# Reshaping a minibinder for a *Myxococcus xanthus* protein

The target, sigma 54 modulation protein from *Myxococcus xanthus*: MNRALQITYRGMETSEALSEHIRDHAGKLEQFYDGIVGCHVVVEEPHRHKQHGRHFHVRVDVSVPGRNIVASRDPQARTGHEDAYQAVTEAFDAARRQLQHYADALNTHHG

The starting minibinder, 83 residues long: SRRMLLLEIFDLINQLMVAVKDRDYDLFMFLNSAYEAFDGAYEDPKVKVDVAAIIRRLEAEKAKAEGTIRETIQRLIDTIKAL

This is the structural model for those sequences.
Amino acid sequence: MNRALQITYRGMETSEALSEHIRDHAGKLEQFYDGIVGCHVVVEEPHRHKQHGRHFHVRVDVSVPGRNIVASRDPQARTGHEDAYQAVTEAFDAARRQLQHYADALNTHHG
Amino acid sequence: SRRMLLLEIFDLINQLMVAVKDRDYDLFMFLNSAYEAFDGAYEDPKVKVDVAAIIRRLEAEKAKAEGTIRETIQRLIDTIKAL
């Protein structure tokens, strides 16, 4: 629990249920990769840009020794309302894959 | 090796994504999509990546970029071509 997780809602009201979902994924990510020193999640309401149909949705910024990574996920074009939970899940899955690739690159010195 | 090239591609895309995440939404989302395409090929060698389309967009972005971002885009293009 002592990890530096920050959750920012932009252009939308906070949601405790969604925040719990985010905290659960952040915990799983920390179990995957011990070196995480910070995690910042930005959640943004898609309806702010419906005139153009573009805006940020869910972004996961992860800090580890030596670098920062960032992963993001938009909702599917036709399913924006109930997909915030899925967008969070997919953004964290992308972050996990990026951390895995970073770890793989570091371990090439052993191969 | 193909594995080493893909790992370098991931690194370069991630550097660009971090650099542009608050500056250029369309470029950020393109880079995210490119990352996922190469990740698919990393997990399954039968997956095809439309590298010509990715390189075409990267060349257009390079033309608008300066400094470290431009240099990183060029390294990414070169690494993709080496696949």
């Amino acid at each position: 629990m002592n990890r530096a997780l920050q959750i920012t809602y932009r252009g939308m009201e906070t949601s405790e249920a969604l925040s719990e979902h985010i905290r659960d994924h952040a915990g799983k990510l920390e179990q995957f990769y011990d070196g995480i020193v910070g995690c910042h999640v930005v959640v943004e309401e898609p309806h702010r840009h419906k005139q153009h149909g573009r805006h940020f949705h869910v972004r996961v910024d992860v800090s580890v020794p030596g670098r920062n990574i960032v992963a993001s996920r938009d909702p599917q074009a036709r399913t924006g309302h109930e997909d915030a939970y899925q967008a969070v899940t997919e953004a964290f899955d992308a972050a996990r894959r990026q951390l895995q690739h970073y770890a793989d690159a570091l371990n090439t010195h052993h191969g | 090796s193909r594995r080493m090239l893909l790992l370098e591609i991931f690194d370069l895309i991630n550097q660009l994504m971090v650099a542009v995440k608050d500056r250029d939404y369309d470029l950020f989302m393109f880079l995210n999509s490119a990352y996922e395409a190469f990740d698919g090929a990393y997990e399954d060698p039968k997956v095809k990546v439309d590298v010509a389309a990715i390189i075409r967009r990267l060349e257009a972005e390079k033309a608008k970029a300066e400094g470290t971002i431009r240099e990183t885009i060029q390294r990414l293009i070169d690494t993709i071509k080496a696949l």

The site spans strands and a helix of the target. The strands present Arg59, Asp61 and Arg67 alongside hydrophobic Ile69 and Val70, followed by a loop at Ser72 to Asp74. The helix supplies Arg97, Gln98, His101 and Asp104. The binder lays its first two helices across this surface.

All the structures and outcomes here come from computation, and none has been measured in an experiment. Each mutant makes one or two swaps in the binder and is compared with the reference, the best design so far. Swaps carry forward only when a mutant becomes the new reference.

## Charged contacts and the target helix

What happens when arginine 3 goes to glycine and aspartate 22 to alanine?

Prediction: The mutant underperforms in silico. Binder Arg3 only grazes the target's Asp104 and Thr108, whereas Asp22 forms a salt bridge with target Arg59. Neither replacement holds a contact, and binder Lys21 loses its backbone hydrogen bond to Arg59. The missing bridge may be responsible, or glycine may loosen the first helix.

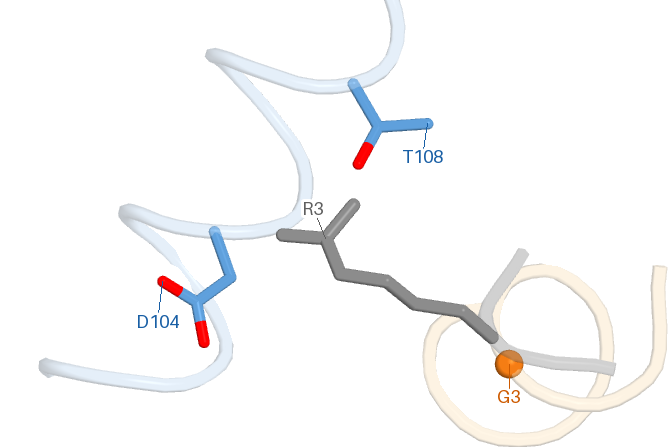
Arginine 3 to glycine beside target Asp104 and Thr108, with the old side chain gray, the new one orange and target residues blue. Each close-up shows one of several predicted models, with close polar atoms joined by dashes; only those that persist from model to model count as bonds in the text.

How about tyrosine 25 to asparagine with aspartate 39 to leucine?

Prediction: Binding is expected to be far weaker. Binder Tyr25 has no steady partner, but Asp39 pairs with the target's Arg97 and hydrogen-bonds to its His101. Leucine can do neither. The mutant cannot be placed reliably on the target, so that explanation is tentative.

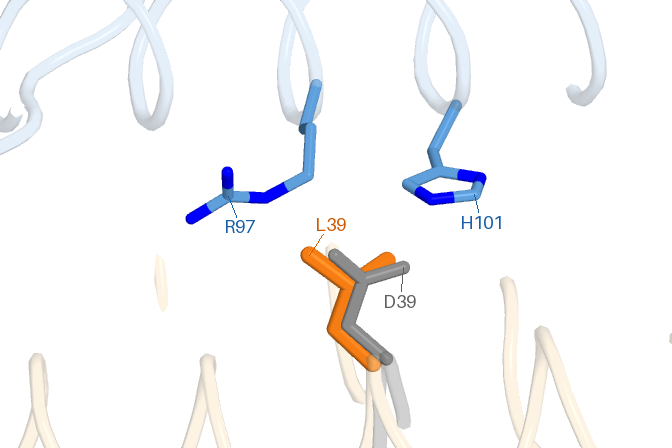
Aspartate 39 to leucine, with target Arg97 and His101.

What comes of phenylalanine 10 to tryptophan plus methionine 17 to glutamate?

Prediction: This pair underperforms badly in silico. In the reference, Phe10 rests against target His101 and Met17 against target Val70, while the mutant has no trustworthy bound arrangement. Extra bulk at the histidine or a charge beside the valine could each be disruptive.

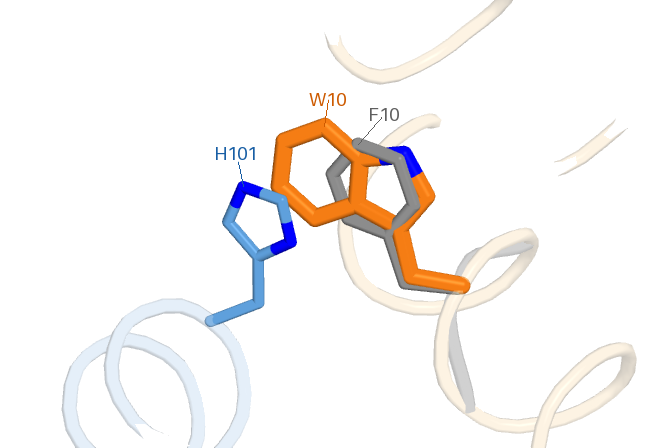
Phenylalanine 10 to tryptophan near target His101, overlaid on the earlier design's pose.

## Along the strands and the Ser72 loop

What does methionine 29 to tyrosine do?

Prediction: It outperforms the starting design in silico and becomes the reference. Methionine only brushes the target's Ser72 and Asp74. Tyrosine lies against target His57 and Pro75 and hydrogen-bonds to His57 and Ser72. A broad ring with a polar tip seems to suit this partly polar surface.

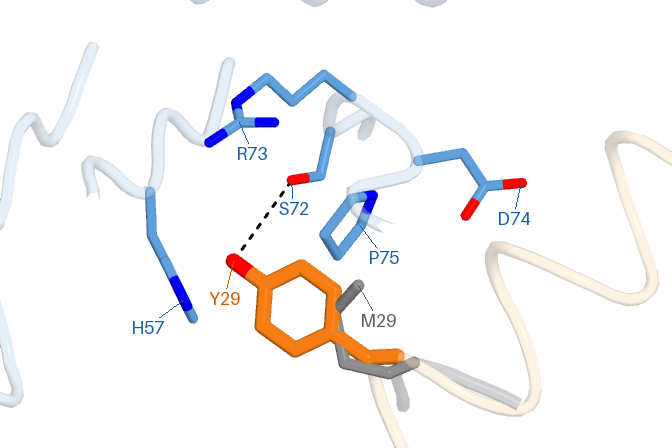
Methionine 29 to tyrosine, with target His57 and Ser72 through Pro75.

And next door, phenylalanine 28 to valine?

Prediction: The mutant is predicted to bind more weakly. The phenyl ring covers the target's Arg59, Val70 and Ser72, whereas valine scarcely reaches the latter two. The shorter side chain probably leaves a gap over the strands.

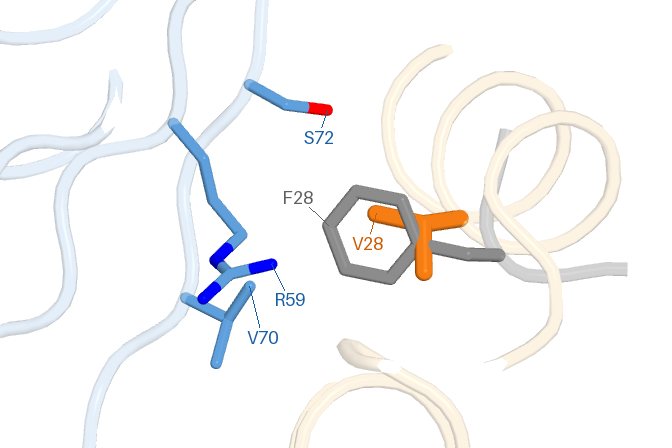
Phenylalanine 28 to valine over target Arg59, Val70 and Ser72.

How does isoleucine 13 to leucine fare with asparagine 32 to alanine?

Prediction: Tighter binding is predicted, and both swaps join the reference. Binder position 13 has no steady target contact either way. Ala32 gives up asparagine's hydrogen bonds to the backbone of target Ser72 and Arg73, while binder Tyr29 gains contact with Arg73 and binder Lys21 with target Val70. Closer seating or more stable helices might explain the gain, but neither swap can be credited alone.

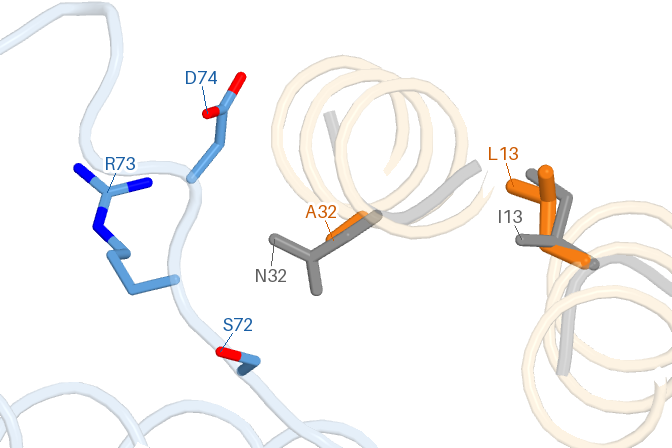
Asparagine 32 to alanine and isoleucine 13 to leucine, with target Ser72, Arg73 and Asp74.

What if valine 18 goes to tryptophan and tyrosine 29 to arginine?

Prediction: The result is about even in silico, so the reference stays. Trp18 extends valine's footprint on target Ile69 and Val70 to Asp61 and Asn68. Arg29 trades tyrosine's broad contact for a salt bridge with target Asp74. A gain at one position may hide a loss at the other.

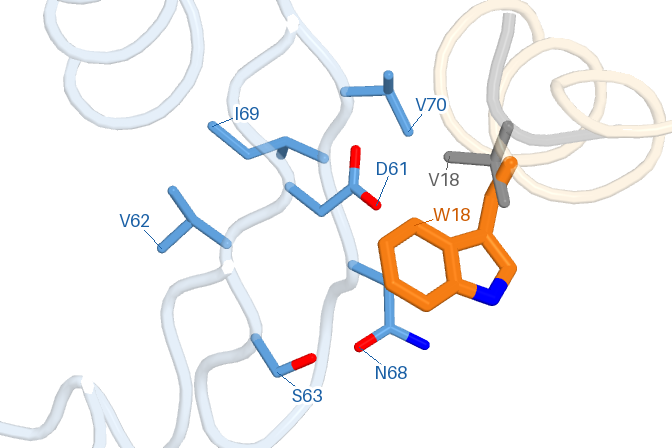
Valine 18 to tryptophan among target Asp61, Asn68, Ile69 and Val70.

## Between His101 and Val70

What is the effect of phenylalanine 10 to methionine?

Prediction: The mutant is expected to bind much more weakly. Methionine still touches target His101, but binder Tyr35 loses its hydrogen bond to that histidine, and binder Tyr29 slips off target Arg73 and Asp74. The rigid phenyl ring may help set the position of the wider interface.

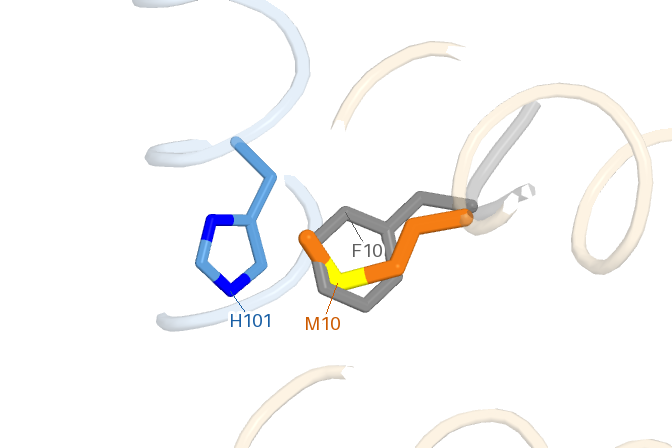
Phenylalanine 10 to methionine beside target His101.

How about methionine 17 to arginine together with phenylalanine 28 to tryptophan?

Prediction: In silico, the combination underperforms. Arg17 exchanges methionine's contact with target Val70 for hydrogen bonds to target Ser72 and Gln98. Trp28 adds contacts with target His57 and Arg59 and also bonds to Ser72. Meanwhile, the binder's first helix loses other packing against target Ile69 and Val70. The new bonds may not repay that loss or the cost of partly burying a charge.

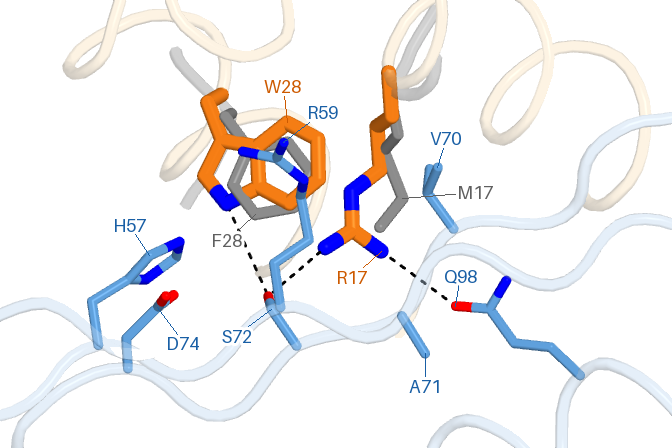
Phenylalanine 28 to tryptophan and methionine 17 to arginine, with target His57, Arg59, Val70, Ser72 and Gln98.

What follows from phenylalanine 10 to leucine and tyrosine 25 to isoleucine?

Prediction: The mutant underperforms by a wide margin in silico. Ile25 loses only a faint contact with target Glu44. Leu10 still meets target His101, but binder Tyr35 again loses its hydrogen bond there. The parallel with methionine points toward position 10, although this pair cannot isolate it.

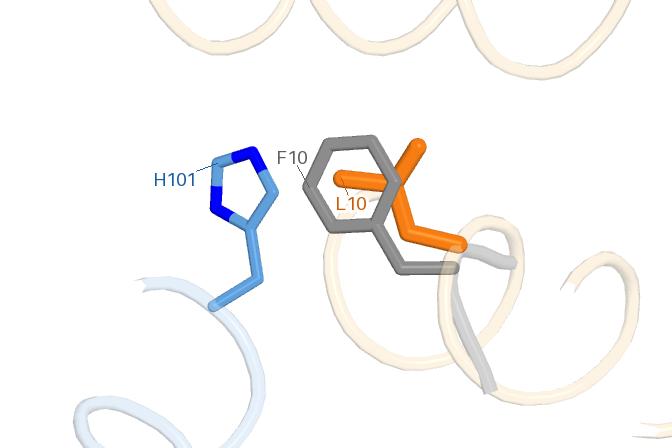
Phenylalanine 10 to leucine beside target His101.

## Across the sheet and around Asp74

What do tyrosine 25 to arginine and serine 33 to asparagine bring?

Prediction: This mutant is predicted to bind more tightly and takes over as the reference. Both old side chains only skim the target. Arg25 now forms a salt bridge with target Glu44 and leans on target His57, while Asn33 hydrogen-bonds to target Asp74. Each gives an acidic group a suitable partner, so either or both may help.

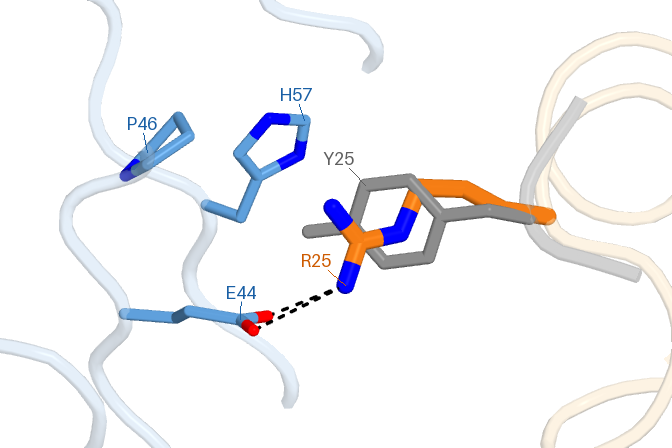
Tyrosine 25 to arginine, with target Glu44, Pro46 and His57.

How does valine 18 to isoleucine compare?

Prediction: Modelled binding is essentially unchanged, and valine stays. Isoleucine keeps hold of target Val70 and touches target Asn68 in place of Ile69. The extra carbon appears to shift the packing without improving it.

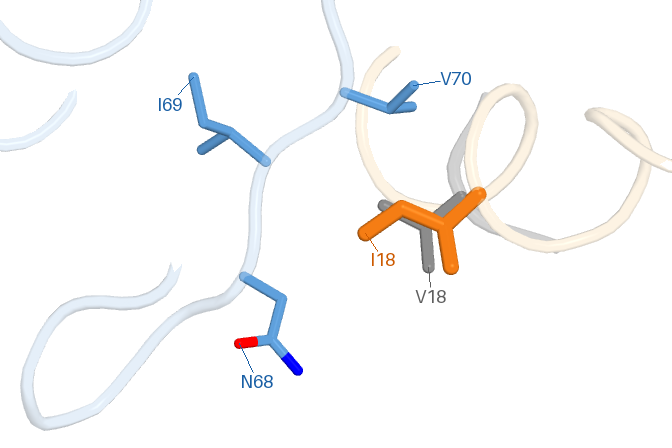
Valine 18 to isoleucine against target Asn68, Ile69 and Val70.

What about valine 18 to glutamate with glutamate 36 to glutamine?

Prediction: The pair roughly matches the reference in silico and is not kept. Glu18 retains contact with target Val70 and hydrogen-bonds to target Asn68. Gln36 still lies against target Arg73 but lacks glutamate's salt bridge to target Arg97. That bridge may be dispensable, or its loss may be offset.

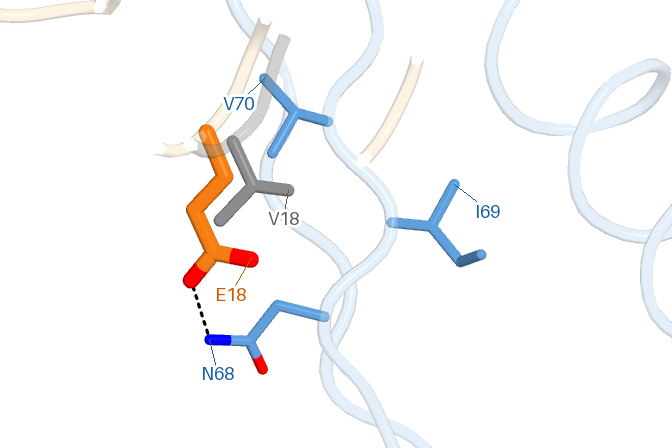
Valine 18 to glutamate against target Asn68, Ile69 and Val70.

What happens with tyrosine 29 to asparagine?

Prediction: Weaker binding is predicted. Tyrosine spans the target's His57, Arg73, Asp74 and Pro75, whereas asparagine holds none of them, probably for lack of reach. Binder Arg25 also loses His57 and binder Asn33 loses Asp74, suggesting that the ring supports its neighbours.

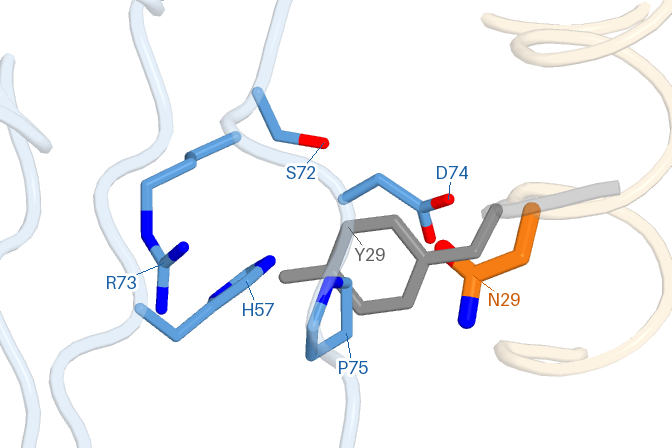
Tyrosine 29 to asparagine, with target His57 and Ser72 through Pro75.

And tyrosine 29 to alanine combined with tyrosine 35 to isoleucine?

Prediction: Together they underperform in silico. Ala29 keeps just a glancing contact with target Asp74. Ile35 still meets target Gln98 but loses tyrosine's packing and hydrogen bond at target His101. Removing either ring could account for the decline.

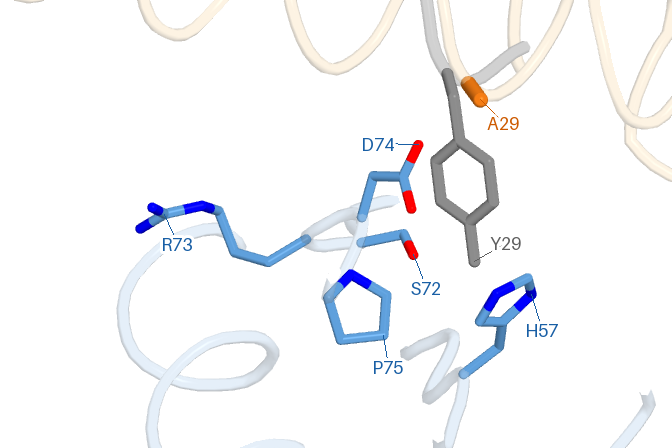
Tyrosine 29 to alanine, with target His57 and Ser72 through Pro75.

## Contacts at Arg67, Gln98 and the loop

How do asparagine 14 to aspartate and aspartate 39 to glutamate fare?

Prediction: They come out about level in silico, leaving the reference in place. Asn14 hydrogen-bonds to the target's Arg67 and Asn68 backbone, while Asp14 turns to target Gln98. Glu39 preserves the bond to target His101 and picks up a salt bridge to target Arg97 as binder Glu36 loses its own. The effect looks like an even exchange of partners.

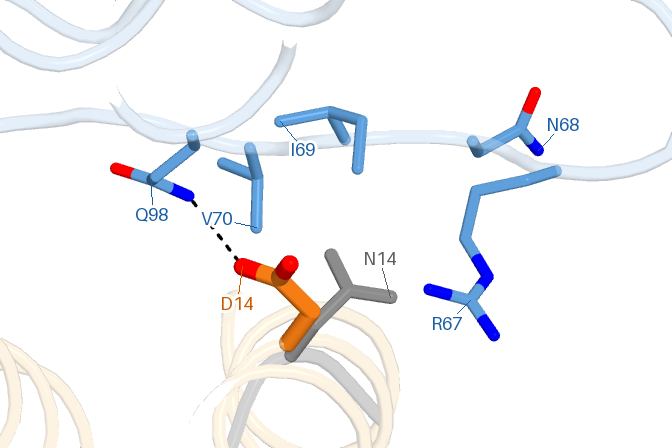
Asparagine 14 to aspartate, with target Arg67 through Val70 and Gln98.

What if asparagine 14 goes to valine and arginine 25 to histidine?

Prediction: Expected binding stays about the same, and neither swap is adopted. Val14 replaces hydrogen bonds with packing against target Ile69 and Gln98. His25 loses arginine's hold on target Glu44 and His57. Either valine compensates, or the Glu44 salt bridge matters less than it appears to.

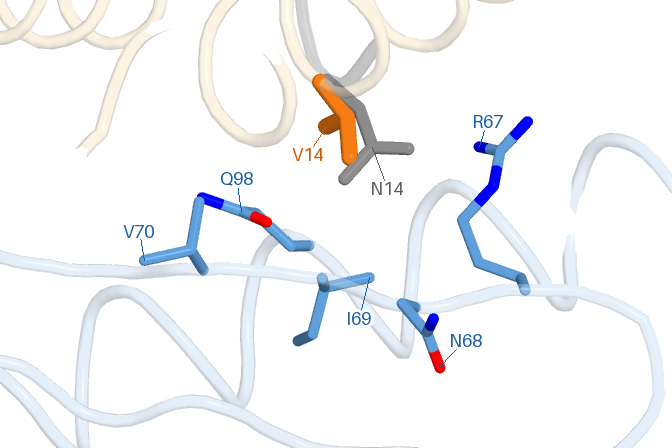
Asparagine 14 to valine, with target Arg67 through Val70 and Gln98.

What does tyrosine 35 to leucine do by itself?

Prediction: It is predicted to make binding far weaker. Leucine stays against target Gln98 but neither touches nor hydrogen-bonds to target His101, which suggests that tyrosine's reach and hydroxyl matter. The contacts do not explain why the earlier pair containing Ile35 suffers less.

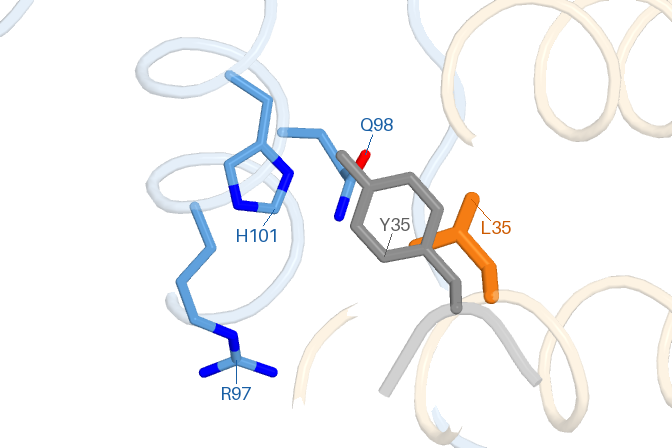
Tyrosine 35 to leucine near target Arg97, Gln98 and His101.

How about tyrosine 29 to glutamate?

Prediction: This mutant underperforms the reference in silico. Tyrosine's broad contact, including its hydrogen bond to target His57, shrinks to contact with target Asp74 alone. That puts negative charges side by side, and repulsion probably adds to the cost of losing the ring.

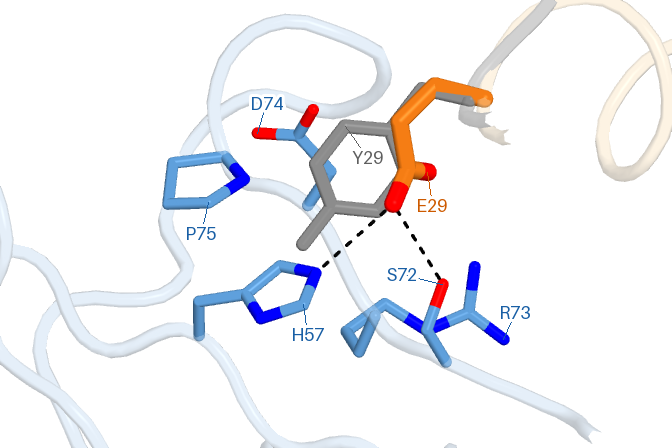
Tyrosine 29 to glutamate, with target His57 and Ser72 through Pro75.

## The whole interface

The best design carries isoleucine 13 to leucine, tyrosine 25 to arginine, methionine 29 to tyrosine, asparagine 32 to alanine and serine 33 to asparagine. It far outperforms the starting design in silico, and its interface is modelled with confidence.

Its sequence: SRRMLLLEIFDLLNQLMVAVKDRDRDLFYFLANAYEAFDGAYEDPKVKVDVAAIIRRLEAEKAKAEGTIRETIQRLIDTIKAL

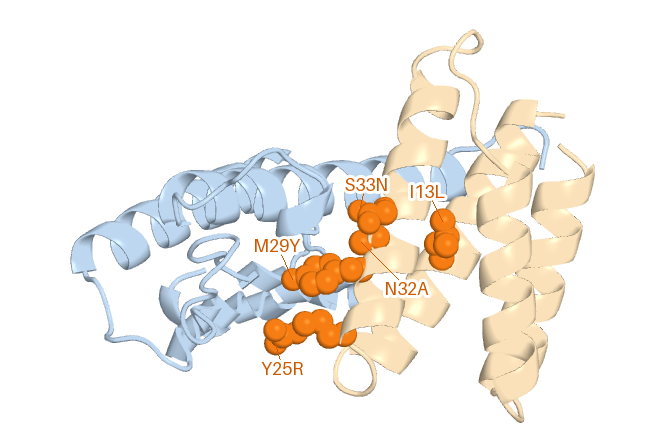
The final complex, with the target pale blue, the binder pale orange and side chains that differ from the start as orange spheres.

The predictions favor aromatic side chains around the target's His101, specifically binder Phe10 and Tyr35, with an acidic residue at binder position 39 alongside. Over the target's strands and loop, they favor the phenyl ring of binder Phe28 on Val70 and Ser72, and binder Tyr29 reaching from His57 to Pro75.

Other preferences in the binder rest on paired swaps: Leu13 with Ala32, Arg25 with Asn33 facing the target's Glu44 and Asp74, and keeping Met17 and Asp22. Binder positions 14 and 18 appear to accept both polar and hydrophobic side chains.

The predictions argue against aliphatic replacements for the binder's rings at 10, 28 and 35, and against short or acidic residues at 29. More tentatively, they disfavor a charge at 17, tryptophan at 10 and leucine at 39.